# Fitting a minibinder to the loops of a CoA-binding domain

The target was a CoA-binding domain-containing protein from a Gammaproteobacteria bacterium, and the sequence used may represent just one of its domains. The site consisted mostly of loops, with a short stretch of helix at one edge.

Target sequence: MIYTNPDTASIKQFLQKIKIIGVLGLSPKENRPSYQVAKSLQDFSYTIIPIRPAVSEILGEAAYPDLGSLIKTANIKIDLLDVFRASQYVDDIVDQCIDLKVPALWLQDGVINHVAAQRATEAGIFTVMNRCIYRDYKSLMG

The starting design was an 80-residue minibinder: VEEFIRFMRSLPFDENQVEESLRKIVAEFKAAIAKGEANKLSQDVQEVLEDLVDIFDAGGTPDQKELQLKFDYLKRVFHQ

The two are predicted to dock like this:
């Protein structure tokens, strides 16, 4: 099986229905792409939850050190995990999403692992790879 | 990066000297950056160390809660 992204109609419908976005690798530095994209998601009226160790809050939201702390320990549900991490971490991220029953996974620009993305899709996770959620929102929802 | 890791593992992480310990860590991290070796650390570790660089470069009185969070994280990663 060769991984392919969902079509634009599917992505648009997805962006219309989600509300709560966990942002994995969200930087507190405002010049970083992860910060800027997360800020824009807030401006689009999404709730973002930062997932990043060793910081108390980002963009006014309490930060959680890892996905397990957010979902298992704090018992918080997210509609989407938006990922700003190097491609070498994607296999482990997908394993966690399957184990924690995360319903959707968005791998930002330059985050690429076709085999892992296919595993996520086969597990029933709505998956988008190597795209910027901000640019897609602007293009599809504007 | 082996030199930086050996430094971190030998650091006593004295709970009575949190800020002093973190300032030593930042000094050693800046030396690793200068050698082009910082990018061999995990992405999370690099980001926490870069936060500390920014905190200490800004001057003033650092937020002690933020320092404690970073101290505890680095201790866990290198002294677990």
């Amino acid at each position: 099986m060769i991984y392919t992204n969902p079509d634009t109609a599917s992505i648009k419908q997805f962006l219309q229905k989600i509300k709560i976005i966990g942002v994995l690798g969200l930087s507190p530095k405002e010049n970083r792409p992860s910060y800027q994209v997360a800020k824009s998601l807030q401006d689009f009226s999404y709730t973002i939850i930062p997932i990043r160790p060793a910081v108390s809050e980002i963009l006014g939201e309490a930060a959680y050190p890892d996905l397990g702390s957010l979902i298992k320990t704090a018992n918080i549900k997210i509609d989407l995990l938006d990922v700003f991490r190097a491609s070498q971490y994607v296999d482990d991220i997908v394993d966690q999403c399957i184990d924690l029953k995360v319903p959707a996974l968005w791998l930002q620009d330059g985050v690429i692992n076709h085999v892992a993305a296919q595993r996520a899709t086969e597990a029933g996770i709505f998956t988008v790879m190597n795209r910027c959620i901000y640019r897609d929102y602007k293009s599809l929802m504007g | 990066v082996e030199e930086f890791i050996r430094f971190m593992r030998s650091l006593p992480f004295d709970e009575n000297q949190v800020e002093e310990s973190l300032r030593k860590i930042v000094a050693e991290f800046k030396a690793a950056i200068a050698k082009g070796e910082a990018n061999k650390l995990s992405q999370d570790v690099q980001e926490v160390l870069e936060d500390l660089v920014d905190i200490f470069d800004a001057g003033g009185t650092p937020d002690q809660k933020e320092l404690q969070l970073k101290f505890d994280y680095l201790k866990r990663v290198f002294h677990q």

All structures and binding outcomes described here came from computation, and none was measured. Each variant was made from the best design up to that point, called the incumbent.

## Helix 4 and the target's central loop

The binder's interaction with the target was predicted to suffer badly in the Glu66→Met variant. Glu66, on the binder's helix 4, had made hydrogen bonds to the backbone and side chain of target Ser56. With methionine there, the binder could not be placed reliably on the target. A greasy side chain may have been a poor neighbor for this polar spot, though there was no dependable structure to show why.

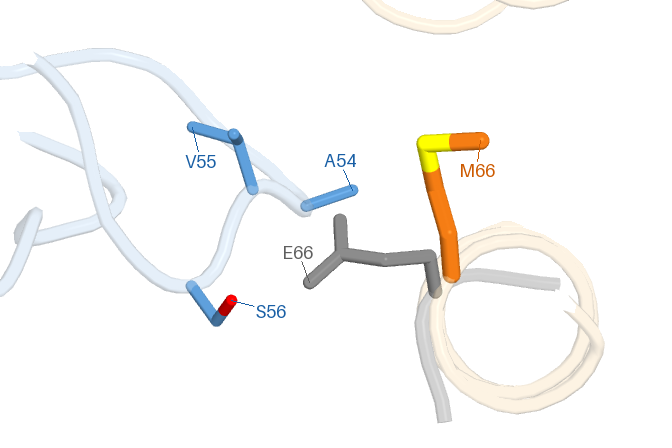
Binder Glu66→Met beside target Ala54, Val55 and Ser56, with the old side chain in gray, the new one in orange and target residues in blue. Dashes in these pictures mark polar contacts in a single prediction; the discussion ignores those that don't recur across predictions.

According to the structural model, Lys70→Trp sharply decreased binding. One turn further along helix 4, Lys70 had donated a hydrogen bond to the backbone of target Ala54. This variant also had no trustworthy bound arrangement. A slender, flexible lysine can reach a backbone carbonyl in places where a rigid indole ring probably cannot.

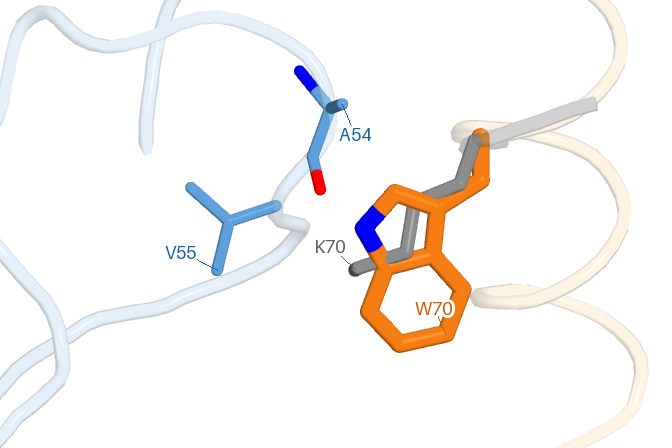
Binder Lys70→Trp near target Ala54 and Val55.

Compared with the incumbent, Asp44→Leu together with Lys70→Val was predicted to reduce affinity. On helix 3, leucine still rested against target Pro53 but could not replace the aspartate's salt bridge to target Arg85. Valine only grazed target Ala54, without lysine's hydrogen bond. Binder Gln43 also lost its hold on the target, while binder Glu47 gave up a backbone hydrogen bond and gained a salt bridge to target Arg32. Either mutation could have been responsible, since each removed a polar contact.

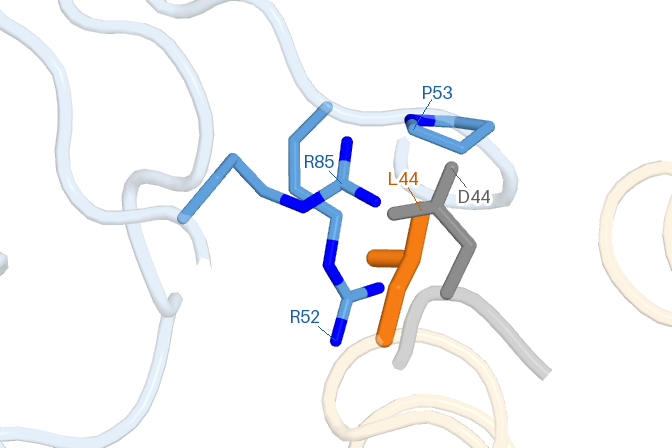
Binder Asp44→Leu among target Arg52, Pro53 and Arg85.

For Glu66→Lys, the computed verdict was a less stable complex. The hydrogen bonds to target Ser56 disappeared, and the lysine found no lasting partner. Binder Lys70 also ended up near the like charge of target Arg52. Replacing an acid with a base plausibly made the binder a poorer match for a site already rich in positive charge.

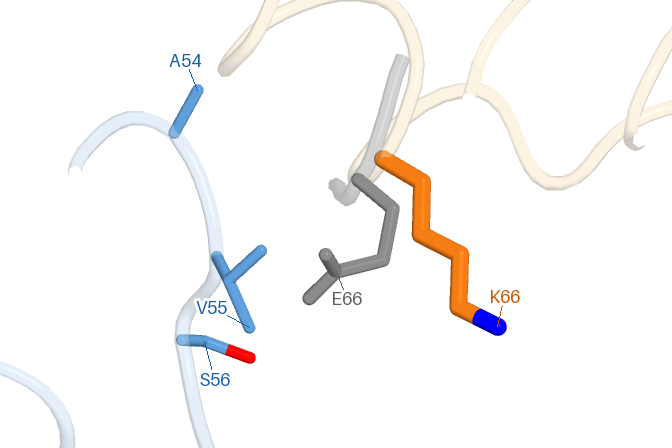
Binder Glu66→Lys beside target Ala54, Val55 and Ser56.

## Helix 3 and the target's arginines

The Gln43→Arg variant was expected to be less able to bind the target. Binder Gln43 had lain against target Arg85 and hydrogen-bonded to the backbone of target Ala86. Arginine made no persistent contact, perhaps because Arg85 repelled it, and the salt bridge from binder Glu50 to target Lys29 vanished too. The starting design remained the incumbent.

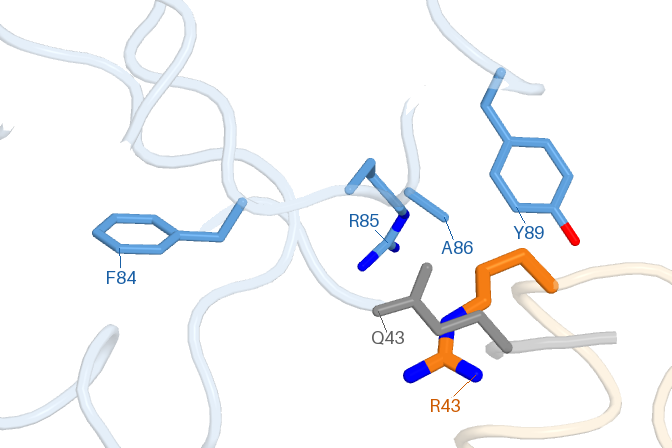
Binder Gln43→Arg near target Phe84, Arg85, Ala86 and Tyr89.

When the binder took on Glu47→Tyr, its predicted engagement with the target was enhanced. The glutamate had formed salt bridges with target Arg52 and Arg85. Tyrosine instead settled against target Gly25 and Arg52 and hydrogen-bonded to the backbone of target Phe84. Around it, binder Gln43 gained a hydrogen bond to target Arg85, and binder Val48 and Asp51 met target Pro53 and Pro28, respectively.

The closer fit apparently outweighed the lost charge pairs, which included those from binder Glu50 to target Lys29 and Arg32. Tyr47 was carried forward.

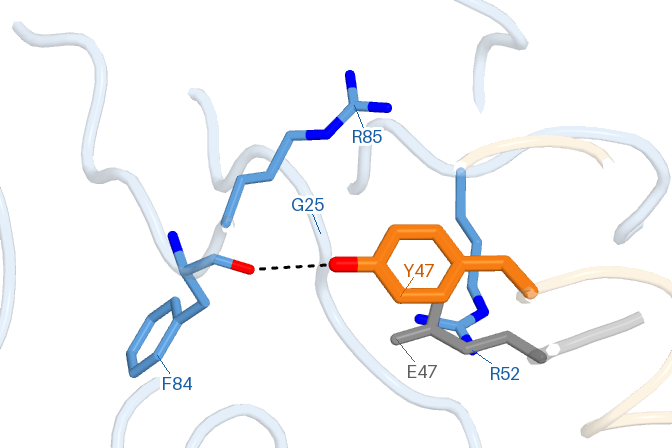
Binder Glu47→Tyr among target Gly25, Arg52, Phe84 and Arg85.

The modelled interaction suffered greatly with Leu41→Gln. This position lay in a binder loop, and both side chains merely brushed target Tyr89, so direct contact did not explain the drop. Further away, binder Tyr47 lost its hydrogen bond, and binder Val48 and Asp51 came off the target's prolines. The leucine may have helped hold helix 3 in position.

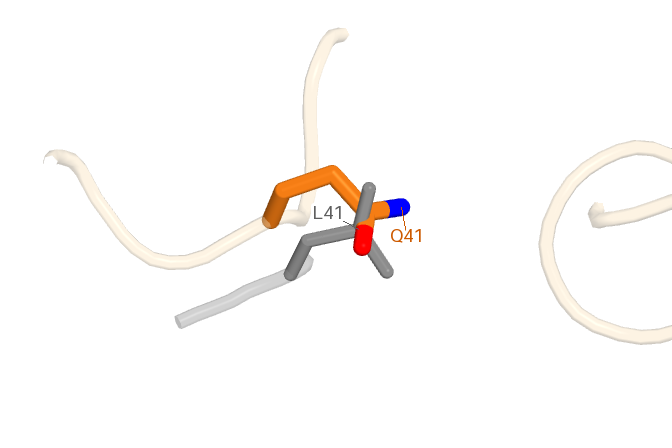
Binder Leu41→Gln, with no target residue close enough to be drawn.

In the structural model, Tyr47→Asp combined with Tyr73→Trp increased binding. Aspartate gave up the tyrosine's contacts with target Gly25 and Phe84, but restored salt bridges to target Arg52 and Arg85 while nestling against Arg52 and Pro53. On helix 4, tryptophan covered target Pro53 and Ala54 as tyrosine had, with a broader ring. Binder Gln43 lost its hydrogen bond to target Arg85.

The gain could have come from the compact acid, the larger aromatic surface or both. The pair passed into the new incumbent.

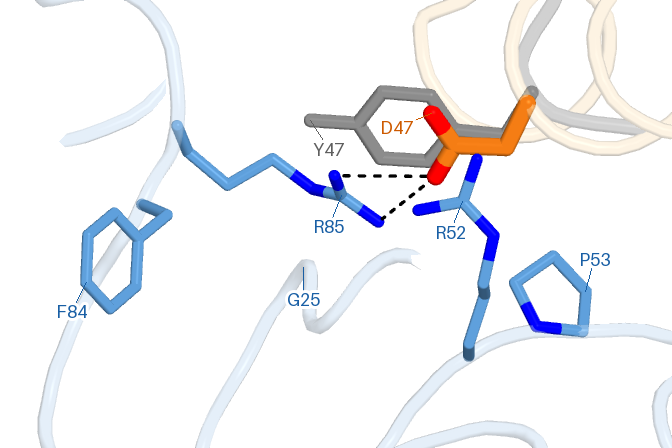
Binder Tyr47→Asp among target Gly25, Arg52, Pro53, Phe84 and Arg85.

Against that incumbent, Asp47→Phe with Val48→Ile was predicted to lower affinity. Phenylalanine lay against target Gly25, Arg52 and Arg85 but could form no salt bridges, while isoleucine touched target Pro53 and Ala54 just as valine had. Binder Gln43 gained hydrogen bonds, and binder Asp54 lost its salt bridge to target Lys29. Weaker charge pairing was a plausible cause, although the extra bulk of isoleucine could not be excluded.

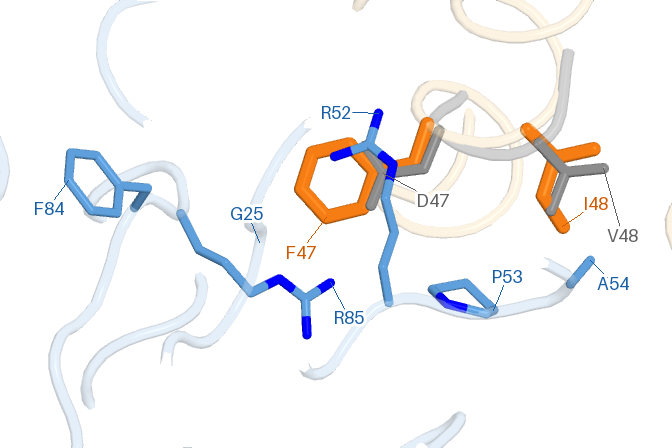
Binder Asp47→Phe and Val48→Ile with target Gly25, Arg52, Pro53, Ala54, Phe84 and Arg85.

The prediction for Gln43→Glu was that it destabilized binding. Glutamate kept the contacts with target Arg85 and Tyr89, adding a salt bridge to Arg85 and a hydrogen bond to the backbone of target Ala86. The only contact lost was between binder Asp47 and target Pro53. These changes did not readily explain the result, a reminder that an extra salt bridge need not improve a design.

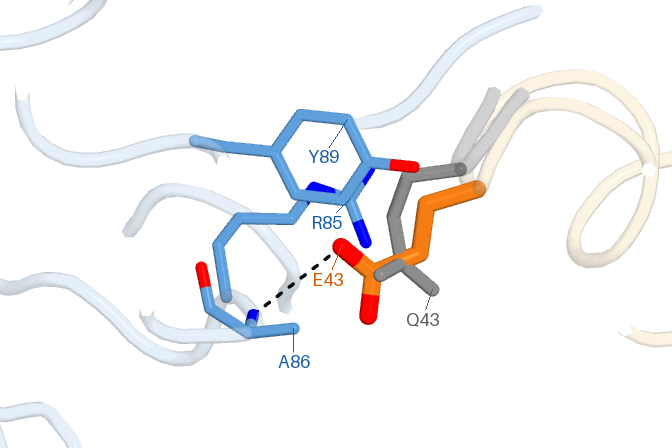
Binder Gln43→Glu near target Arg85, Ala86 and Tyr89.

Asp51→Ile was expected to leave the binder far less able to bind. Binder Asp51 had sat against target Pro28 and formed a salt bridge with target Arg52. With isoleucine, no credible complex emerged. A branched hydrocarbon offers nothing to an arginine's charge, which suggested that this pairing mattered a great deal.

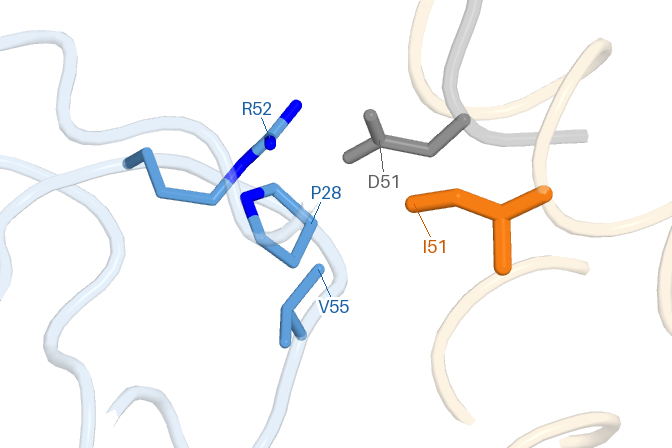
Binder Asp51→Ile near target Pro28, Arg52 and Val55.

Once the binder took on Gln43→Pro, its computed engagement with the target improved. Proline leaned on target Arg85 and Tyr89 as glutamine had, although the hydrogen bond from the binder's backbone to Tyr89 was gone. No new contact accounted for the gain. Proline is often well tolerated at the beginning of a helix, and its rigid ring may have steadied this end of helix 3. Pro43 joined Asp47 and Trp73 in the incumbent.

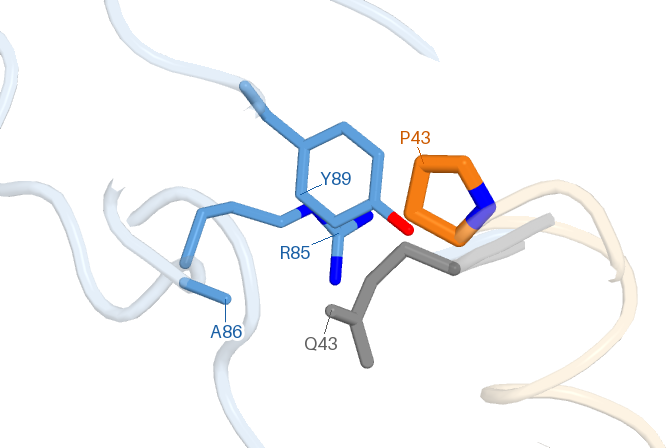
Binder Gln43→Pro near target Arg85, Ala86 and Tyr89.

The predicted interaction deteriorated severely in the Asp51→Val variant. The aspartate that had touched target Pro28 and paired with target Arg52 was again removed, and the binder's placement became uncertain. Valine is smaller than isoleucine, so excess bulk seemed a less likely explanation than loss of the carboxylate.

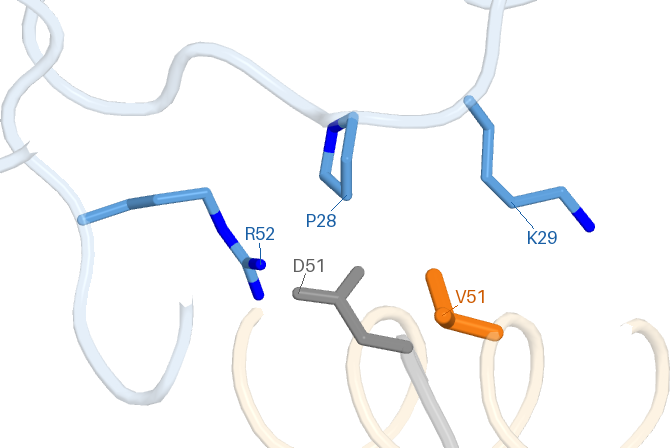
Binder Asp51→Val near target Pro28, Lys29 and Arg52.

## Across the face of helices 3 and 4

According to the model, Asp47→Gln with Lys70→Met greatly decreased binding. Glutamine stayed against target Arg52 and reached the backbone of target Gly25 with a hydrogen bond, but the aspartate's salt bridges were lost. Methionine only skimmed target Ala54 and lacked lysine's hydrogen bond. Binder Val48, Asp51 and Glu66 also lost contacts with target Pro53, Pro28 and Ser56, respectively. The loosening spanned both helices and could not be assigned to one mutation.

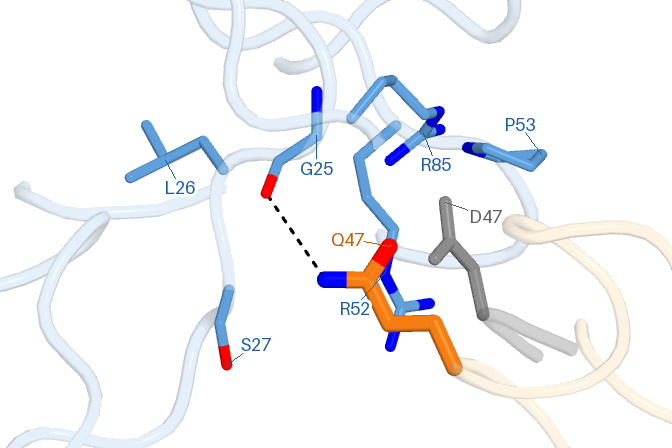
Binder Asp47→Gln among target Gly25, Leu26, Ser27, Arg52, Pro53 and Arg85.

Relative to the incumbent, Pro43→Thr plus Leu69→Val was predicted to reduce affinity. Threonine kept proline's contacts with target Arg85 and Tyr89. On helix 4, leucine had reached target Val55 and Ser56, whereas the shorter valine met target Ala54. Binder Glu50 and Asp51 gained contacts with target Arg52, but binder Asp44 lost its salt bridge to target Arg85. Shorter reach, a more flexible helix end or both may have shifted the fit.

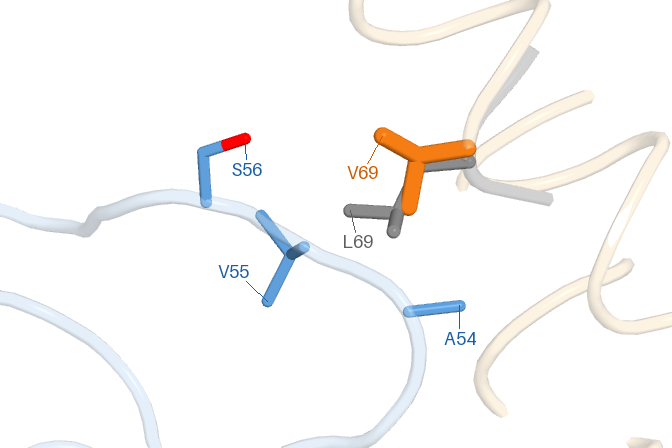
Binder Leu69→Val beside target Ala54, Val55 and Ser56.

For Asp51→Gln with Lys70→Leu, the computed verdict was strong destabilization of binding. The mutations removed the acid that paired with target Arg52 and the amine that bonded to the backbone of target Ala54, and no reliable binding mode was found. This agreed with earlier losses at both positions, though it did not reveal what glutamine alone would have done.

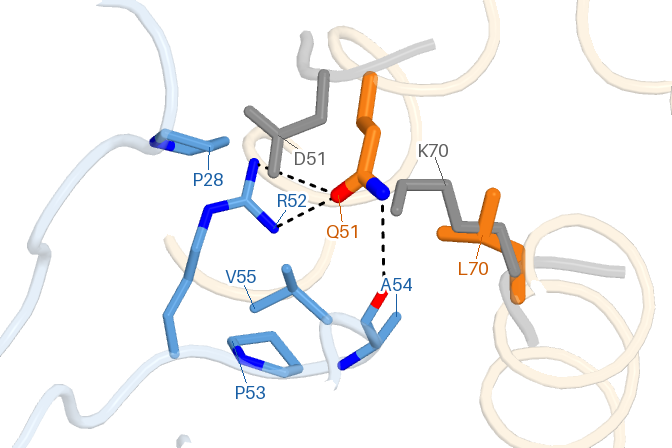
Binder Asp51→Gln and Lys70→Leu with target Pro28, Arg52, Pro53, Ala54 and Val55.

The variant carrying Asp47→Thr and Glu66→Gln was expected to be much less able to bind. Threonine still touched target Arg52 and Pro53 but had no charge to pair with the target's arginines, and glutamine did not keep the hydrogen bond to target Ser56. Along helix 3, Pro43 came away from target Arg85, Asp51 left target Pro28, and Asp54 lost a salt bridge to target Arg32. This variant alone could not separate the effects of the two mutations.

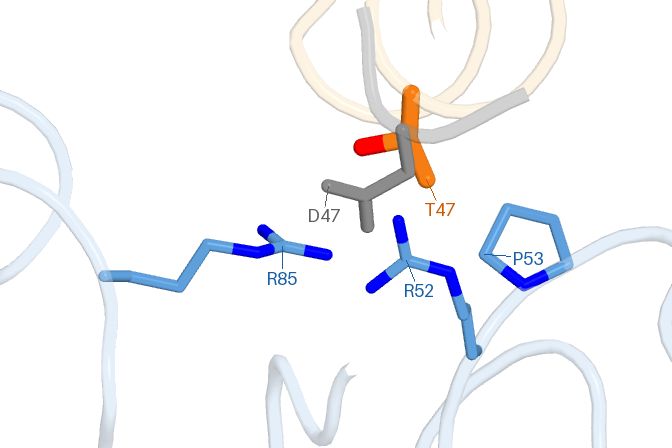
Binder Asp47→Thr among target Arg52, Pro53 and Arg85.

With Glu50→Tyr in the binder, predicted engagement was roughly preserved. In the incumbent, this helix 3 glutamate made only glancing contact with target Arg32 and Arg52, and tyrosine found no consistent partner. The position appeared to contribute little in this design, and the incumbent kept Glu50.

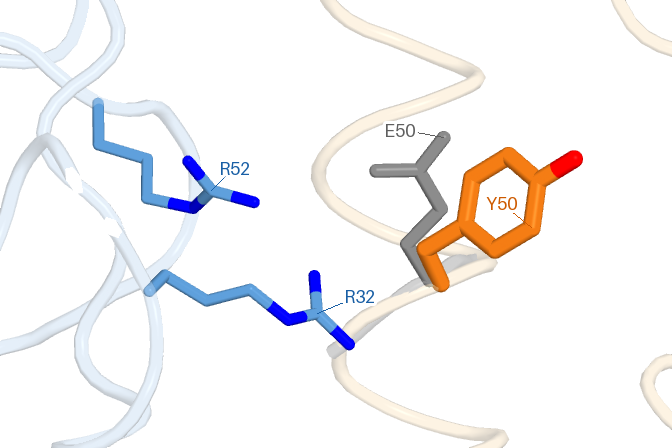
Binder Glu50→Tyr near target Arg32 and Arg52.

The modelled interaction was essentially unaffected by Glu66→Gln alone, and the incumbent stayed as it was. Glutamine lost the hydrogen bond to target Ser56, so that bond seemed dispensable here. The earlier setbacks with methionine and lysine, both in the starting design, may therefore have reflected the greasy or positive side chain introduced. The result also pointed to Asp47→Thr, alone or in combination, as the source of the large loss when it accompanied Glu66→Gln.

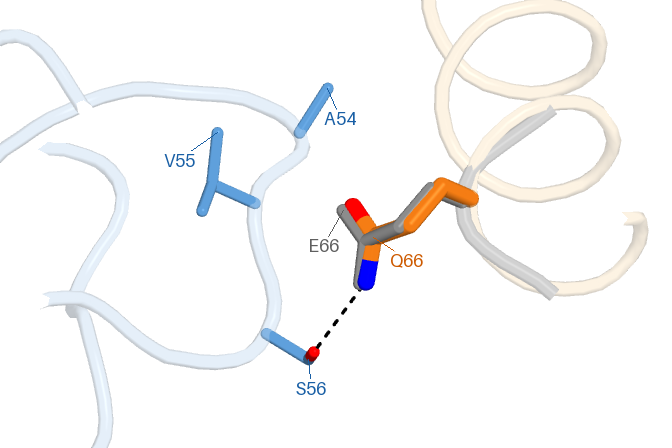
Binder Glu66→Gln beside target Ala54, Val55 and Ser56.

## The whole interface

The best design overall carried Gln43→Pro, Glu47→Asp (by way of tyrosine) and Tyr73→Trp. It was predicted to bind far better than the starting design, and its interface was modelled with confidence.

Final sequence: VEEFIRFMRSLPFDENQVEESLRKIVAEFKAAIAKGEANKLSPDVQDVLEDLVDIFDAGGTPDQKELQLKFDWLKRVFHQ

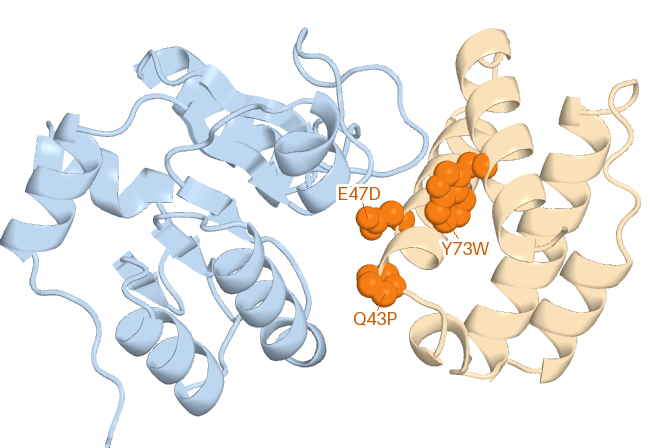
The whole final complex, with the target in pale blue, the binder in pale orange and the side chains that differ from the start as orange spheres.

The predictions favored an acidic stripe along the binder's helix 3, with Asp44 facing target Arg85, Asp47 between target Arg52 and Arg85, Asp51 on target Arg52, and Asp54 beside target Lys29 and Arg32. Every variant that replaced Asp51 fared far worse. Position 47 allowed more than one solution: tyrosine beat glutamate, and aspartate did better still when accompanied by Trp73, whereas double mutants placing phenylalanine, glutamine or threonine there lost ground.

They also favored nonpolar cover for the target loop from Pro53 to Ser56, supplied by binder Val48, Leu69 and Trp73, with binder Lys70 reaching the loop's backbone. At the start of helix 3, the preferred arrangement was a rigid, uncharged Pro43 with Leu41 retained in the loop before it. Binder position 50 tolerated tyrosine, and position 66 accepted either glutamate or glutamine. The changes to avoid, by these predictions, were a charge of either sign at position 43, glutamine at 41, methionine or lysine at 66, and hydrophobic replacements for Asp51 or Lys70.